The starting design is an 89-residue helical minibinder that lays its second helix against the target, Baculoviral IAP repeat-containing protein 5-like. All structures and binding effects here come from computation, not measurement.

Target sequence: MSEVPSRSSDKLLDYGRMYRLERRLETFKDWPFLEDCKCTPERMALAGFVHCPSESEPDVACCFFCLKELEGWEPDDDPWYEHAKRSPHCGFLNMKKDFDTLLATEFFKLEQQRLCIYIRKIGGQKIAQFREEVEQTRRNLQTLFSIAQYKDHSQPSPP

Starting binder: GLRELIEEAKEIYRELRDILDDGESYTAEEFMEVQDRFYAVIPKIAEEPPDDVEDELIDQKDELLEMGLEDYYAAILDFLEDAVERSSR

The predicted pose of the binder on its target:
């Protein structure tokens, strides 16, 4: 059985395009709150969110920069307020200039921040998964050596 | 192959540094276009299977992968931080 690599690394690179409002707005095609609400696609996108639906949860939104995921939206929720309340240090929310006025050096400092956040969040998850895979491999090898050499638990490893 | 991908990444990195060395003359959009090319190469390098490449290139790829996800992501972070520090001089 092979799993399709639906990877966090794909979000890493795709989210590099989400500094543009129109790119975030395009993600909200199937967003359930269109009228008579504060959390419209336009206001969600202005607050830095992209739409991240699943089959069971059609209203998951994620900030492209700080990666905060929010769900359970109600019509009176203000996207900017909810984002700022939960991620007050988000670099997108605290930008001093409009994206269209940034120079390359200024943008690079923001992008490095975004990459650091992503790498640290996902890196921790992958390190835990990698460590579990290494442990299972060690157990498998110990089983094979036990079959061939009848369990030698006293053999010390060199330093 | 893997050699070409690594050389491509090095060339794109040089382009990013050239822009940042004169970064007040370029817009964020101009930088993003080059950065998008750099980001397109990184996952290809991680996914490229070993094949008929020189032992040194195989060792470089294996070392990156065996450094573990913590070290791989830290190396990317260090790479980007070094680029920013060099651009700020």
């Amino acid at each position: 059985m092979s799993e399709v690599p639906s990877r966090s690394s794909d979000k890493l690179l795709d989210y590099g395009r989400m500094y543009r409002l129109e790119r975030r707005l395009e993600t909200f095609k199937d967003w359930p709150f269109l009228e008579d609400c504060k959390c419209t696609p336009e206001r969600m996108a202005l607050a830095g969110f992209v739409h991240c639906p699943s089959e069971s949860e059609p209203d998951v939104a994620c900030c492209f920069f700080c990666l905060k995921e929010l769900e359970g939206w109600e019509p009176d929720d203000d996207p900017w307020y909810e984002h700022a309340k939960r991620s007050p240090h988000c670099g997108f929310l605290n930008m001093k200039k409009d994206f269209d006025t940034l120079l390359a050096t200024e943008f690079f400092k923001l992008e490095q921040q975004r990459l650091c956040i992503y790498i640290r969040k996902i890196g921790g998850q992958k390190i835990a998964q990698f460590r579990e895979e290494v442990e299972q491999t060690r157990r498998n090898l110990q089983t094979l050596f036990s079959i061939a050499q009848y369990k030698d638990h006293s053999q010390p490893s060199p330093p | 192959g893997l050699r070409e991908l690594i050389e491509e990444a090095k060339e794109i990195y040089r382009e990013l540094r050239d822009i940042l060395d004169d970064g007040e003359s370029y817009t964020a959009e101009e930088f993003m276009e080059v950065q998008d090319r750099f980001y397109a190469v990184i996952p290809k390098i991680a996914e490229e299977p070993p094949d008929d490449v020189e032992d040194e290139l195989i060792d470089q790829k294996d070392e990156l992968l065996e450094m573990g996800l913590e070290d791989y992501y830290a190396a990317i972070l260090d790479f980007l931080e070094d680029a920013v520090e060099r651009s700020s001089r």

The binder's Leu20, Ala28, Phe31 and Met32 cover a hydrophobic patch around target Phe99, Phe107 and Phe108. Backbone hydrogen bonds join binder Tyr26 and Ala28 to target Ala104 and Leu102, respectively. Farther along, binder Gln35 and Tyr39 hydrogen-bond to target Glu111.

The first candidate combines Gly23His and Val84Phe. The loop glycine grazes target Leu103, Ala104 and Thr105, while Val84, in helix 4, makes no lasting contact. Predicted affinity falls, and the start remains the working design. No reliable pose emerges. The loop may need glycine's flexibility, but either replacement could be responsible.

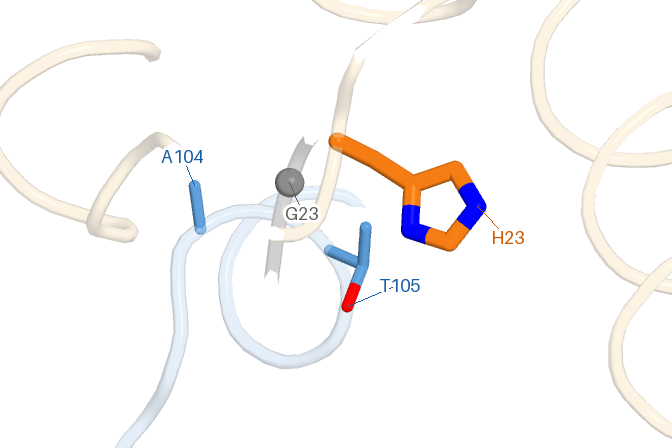
Gly23His is overlaid on the earlier pose near target Ala104 and Thr105, with the old residue gray, the new orange and the target's blue. These views use one predicted model apiece and draw its polar contacts as dashes; some don't hold up in repeat predictions, and the text doesn't count them.

Met32Gly removes a helix 2 side chain that rests against target Phe99 and Phe107. The predicted effect is negative, and the binder's placement becomes uncertain. Glycine probably uncovers the aromatic patch and loosens the helix.

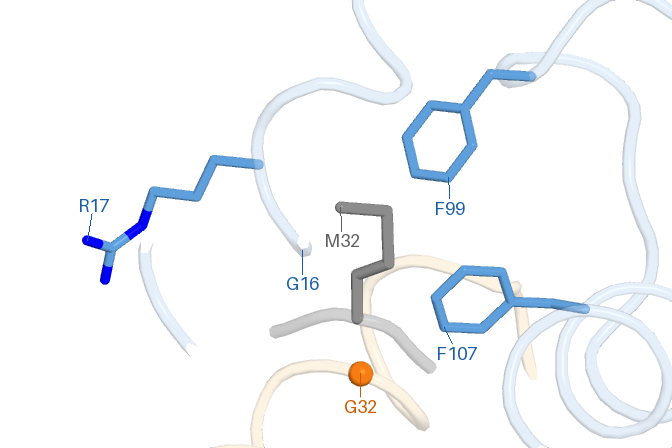
Met32Gly appears with target Gly16, Arg17, Phe99 and Phe107.

Ala28Val and Pro43Lys come together in helix 2, where the alanine nestles among target Phe99, Leu102 and Phe107 and the proline meets target Leu13. Predicted affinity drops, with no dependable pose. Valine may crowd its site, or lysine may suit the leucine poorly.

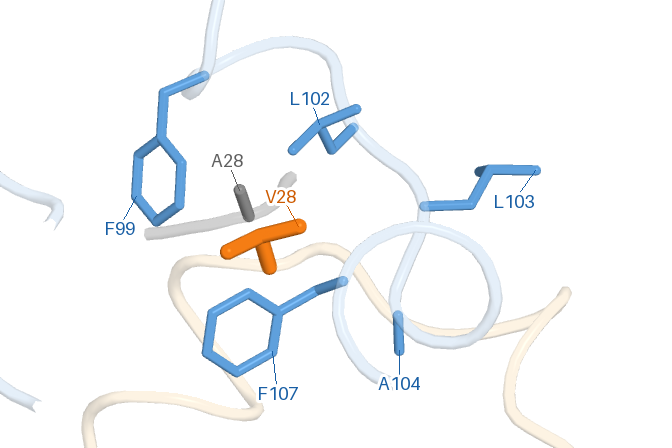
Ala28Val is shown among target Phe99, Leu102 and Phe107.

Phe31Asp replaces a helix 2 ring lying against target Ala104, Phe107 and Phe108. This lowers predicted affinity and leaves the complex ill-defined. The likely cost is trading aromatic packing for a charge in nonpolar surroundings.

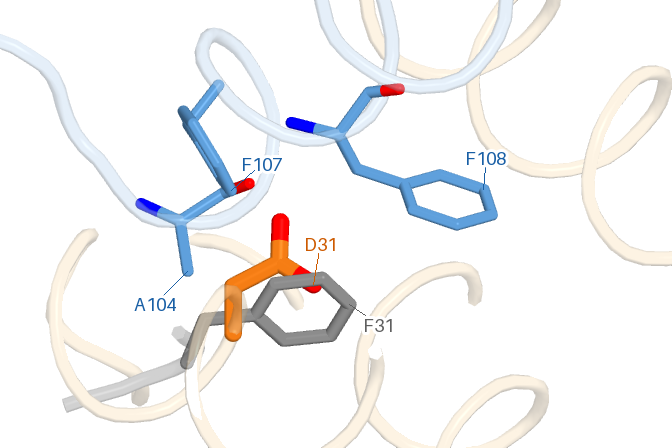
Phe31Asp is laid onto the earlier pose beside target Ala104, Phe107 and Phe108.

The next candidate pairs Glu24Lys with Tyr39Phe. The loop glutamate leans on target Leu103, and the tyrosine touches target Leu13 while hydrogen-bonding to Glu111. Their joint predicted effect is negative, and no clear pose results. Either the charge reversal or the missing hydroxyl could explain it.

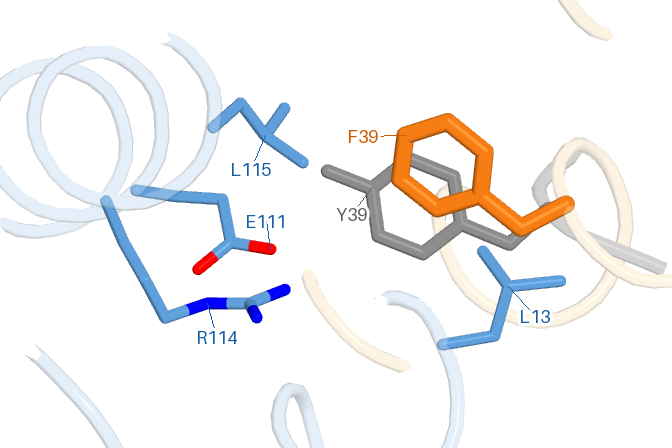
Tyr39Phe, on the earlier pose, is drawn with target Leu13, Glu111, Arg114 and Leu115.

Ala28Ser adds a hydroxyl to the small side chain facing target Phe99, Leu102 and Phe107. Predicted affinity is about unchanged, so the working design stays. The binder adopts a different pose in which Ser28 has no regular partner, so the tie does not show that the original site accepts polarity.

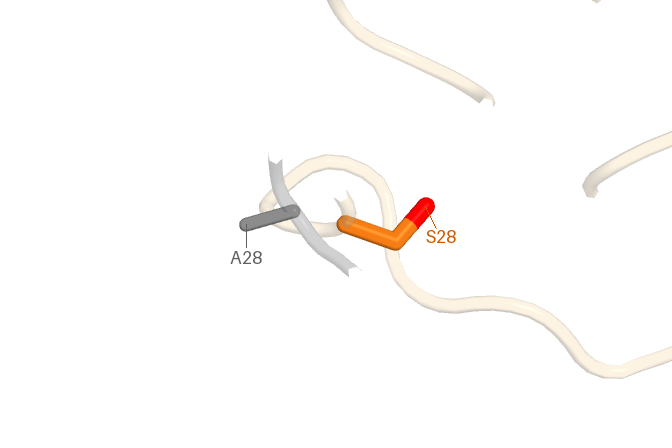
Ala28Ser is shown with the old binder laid onto the new pose and no target residue nearby.

Glu24Ile puts a branched hydrocarbon at the loop position touching target Leu103. Predicted affinity declines, and the binder cannot be placed reliably. Isoleucine would seem to suit a leucine neighbor, and the contacts do not explain the loss.

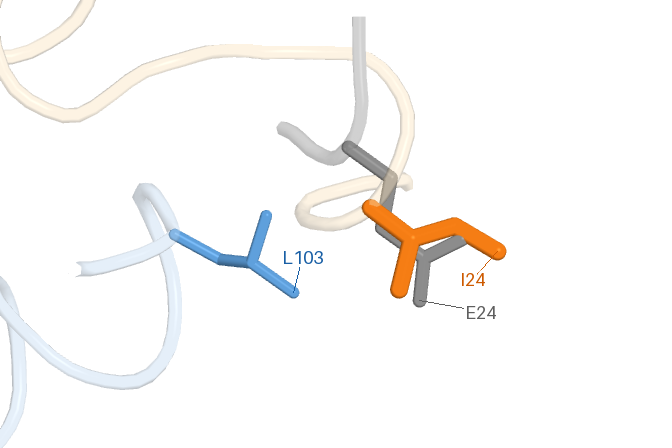
Glu24Ile appears beside target Leu103.

Ala28Leu enlarges the side chain tucked against target Phe99, Leu102 and Phe107. The predicted effect is negative, with no settled pose. Since small serine ties and the valine-containing candidate also loses, limited room is a plausible reason.

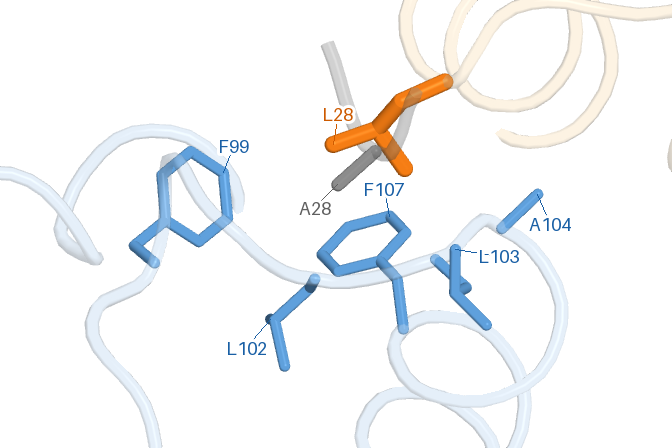
Ala28Leu is drawn with target Phe99, Leu102, Ala104 and Phe107.

Glu48Arg reverses the charge of a loop residue with no persistent target contact. Predicted affinity rises, and this becomes the working design. The pose shifts, yet Arg48 finds no steady partner either, so direct contacts do not account for the gain.

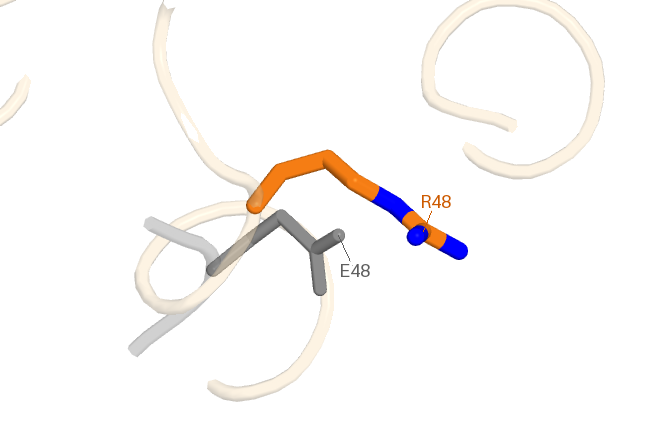
Glu48Arg is shown with the old binder superimposed on the new pose and no target residue in range.

On that background, Asp71Glu and Ala74Asp alter helix 4 positions that do not consistently reach the target. Predicted affinity falls sharply, and no trustworthy pose remains. Added charge at position 74 might disturb the binder's fold, but the two replacements are not tested separately.

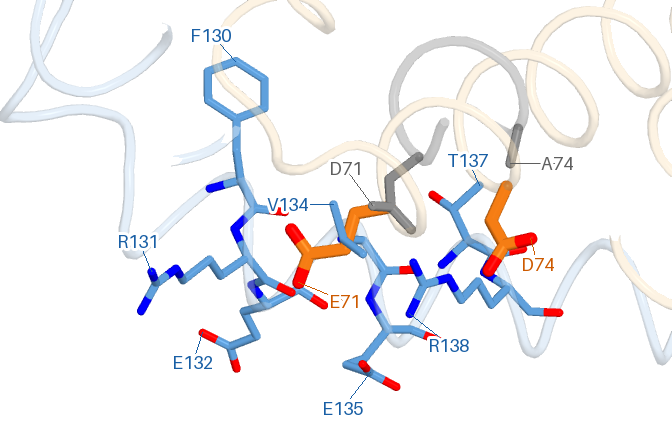
Asp71Glu and Ala74Asp are overlaid on the earlier pose, with target residues including Phe130, Arg131, Val134 and Arg138.

Ile42Gln changes a helix 2 residue that rests on target Leu13 in the working design. The predicted effect is strongly negative, and the binding arrangement becomes unclear. A polar amide probably substitutes poorly for isoleucine, whether against that leucine or within the binder.

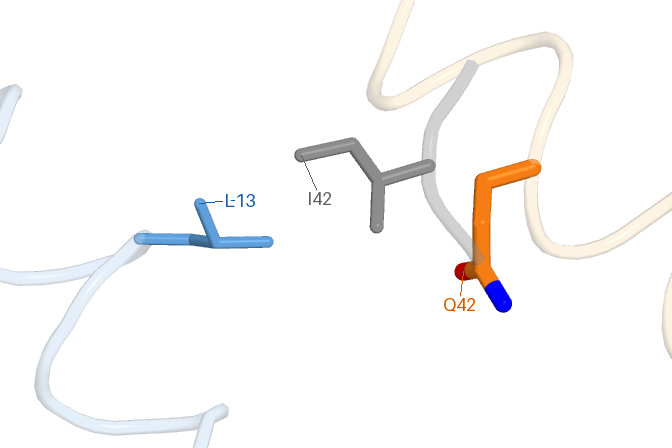
Ile42Gln is placed on the earlier pose next to target Leu13.

Glu24Phe brings a ring to the loop position resting on target Leu103. Predicted affinity holds roughly level, and the replacement is not kept. In a shifted pose, the ring only brushes target Leu103 and Thr105, apparently burying too little surface to help.

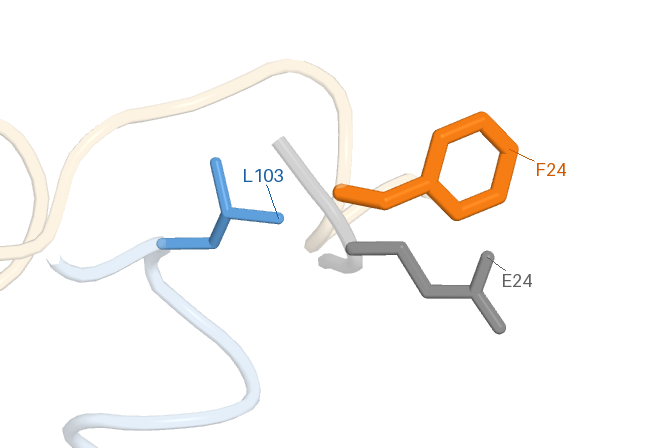
Glu24Phe appears near target Leu103, with the old binder laid onto the new pose.

Glu29Arg and Tyr72Phe are made together. Glu29, in helix 2, forms a salt bridge with target Arg20, while Tyr72, in helix 4, has no stable contact. Predicted affinity rises greatly, and both enter the working design. Arg29 lies against target Arg20 despite their like charges and bridges to target Glu22 and Asp100, while Phe72 meets target Leu115. As the pose shifts, binder Asp36 pairs with target Arg17, binder Glu54 hydrogen-bonds to target Tyr118, and binder Pro43 leaves target Leu13. New charge pairing and nonpolar packing may both contribute, so neither replacement earns sole credit.

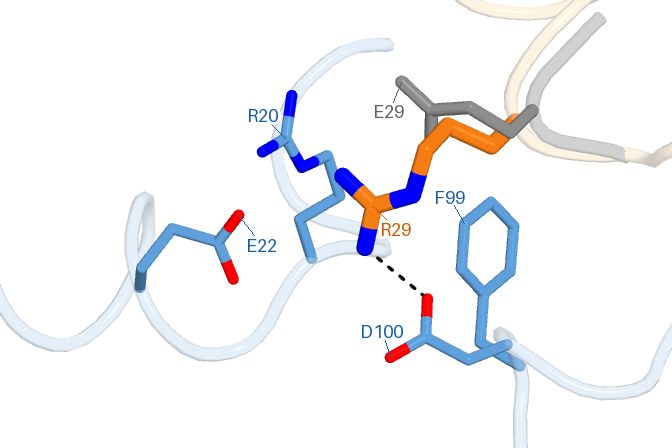
Glu29Arg is shown with target Arg20, Glu22, Phe99 and Asp100.

Glu54Leu replaces the helix 3 glutamate that hydrogen-bonds to target Tyr118. The predicted effect is positive, and the leucine is carried forward. It settles against target Tyr118 and Ile119, suggesting that this surface rewards hydrophobic cover more than that bond. Binder Pro50 gains contact with target Leu13 as Ile42 loses it, and binder Ile58 reaches target Ile119. Binder Tyr39 gives up its bond to target Glu111.

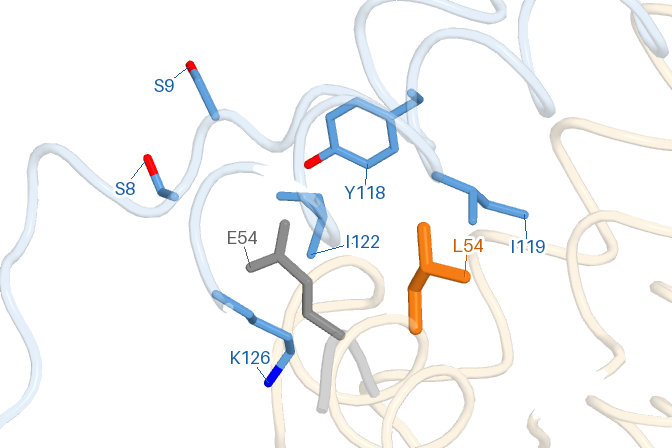
Glu54Leu is drawn with target Tyr118, Ile119, Ile122 and Lys126.

Ile58Glu places an acid where helix 3 contacts target Ile119, Ile122 and Lys126. A large fall in predicted affinity follows. The pose moves, Glu58 only skims the target around Ile119 and Ile127, and the bridge from binder Asp36 to target Arg17 is lost. Despite the nearby lysine, this site seems to need hydrocarbon.

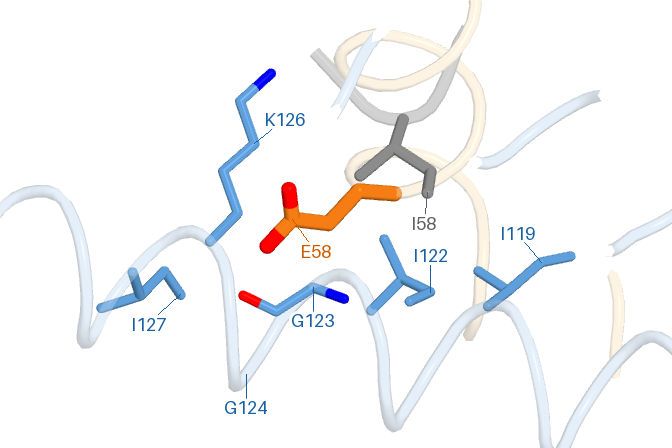
Ile58Glu appears among target Ile119, Ile122, Lys126 and Ile127.

Asp51Glu lengthens a helix 3 residue that hydrogen-bonds to target Tyr118 and the backbone of target Lys11 and Leu12, while its own backbone bonds to target Asp10. The predicted effect is heavily negative. Glu51 loses these bonds but stays near the like charge of Asp10, and salt bridges to target Arg17 and Lys126 disappear. The network probably depends on aspartate's shorter reach.

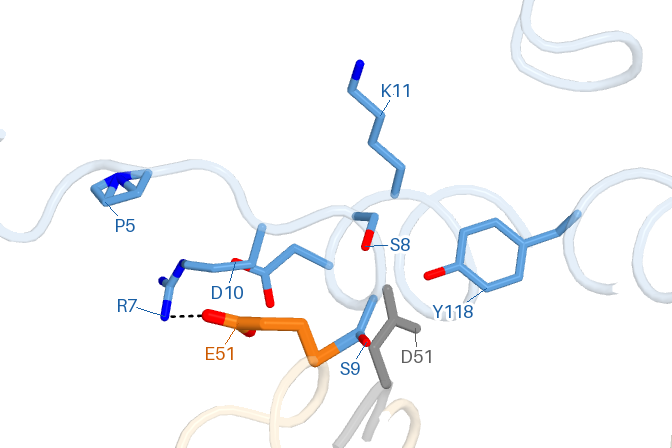
Asp51Glu is shown with target Asp10, Lys11 and Tyr118.

The best design overall carries Glu29Arg, Glu48Arg, Glu54Leu and Tyr72Phe. Its predicted affinity is far above the start's, and its interface is modelled with confidence.

Final binder: GLRELIEEAKEIYRELRDILDDGESYTAREFMEVQDRFYAVIPKIAERPPDDVLDELIDQKDELLEMGLEDFYAAILDFLEDAVERSSR

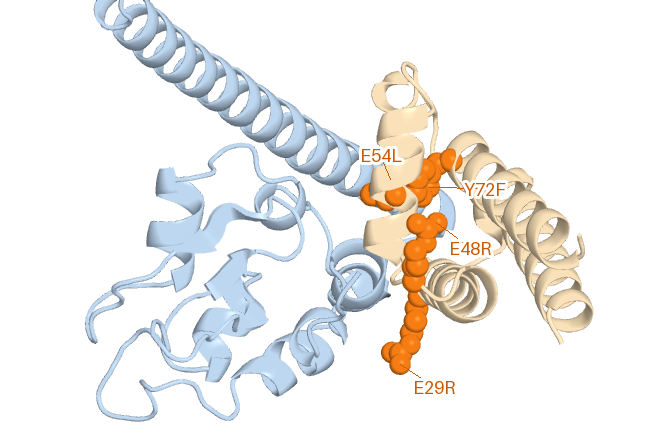
The whole final complex shows the target in pale blue and the binder in pale orange, with side chains that differ from the start as orange spheres.

The predictions favor a binder that covers two hydrophobic regions. Around target Phe99, Phe107 and Phe108, they favor a small residue at binder position 28, flanked by the bulky, nonpolar Phe31 and Met32. Across target Leu12, Leu13, Leu115, Tyr118 and Ile119, they favor hydrophobic surface from binder Tyr39, Pro50, Leu54, Ile58 and Phe72.

Among polar binder residues, they prefer the short aspartate at 51, and the best model pairs Gln35 with target Glu111, Asp36 with target Arg17, and Asp55 and Asp59 with target Lys126. They also support keeping binder Arg48, whose benefit is unexplained, and Arg29 alongside Phe72, although the salt bridges of Arg29 do not persist in the final model. They disfavor bulk at binder position 28, glycine at 32, acids at 31 or 58, glutamine at 42 and a longer acid at 51.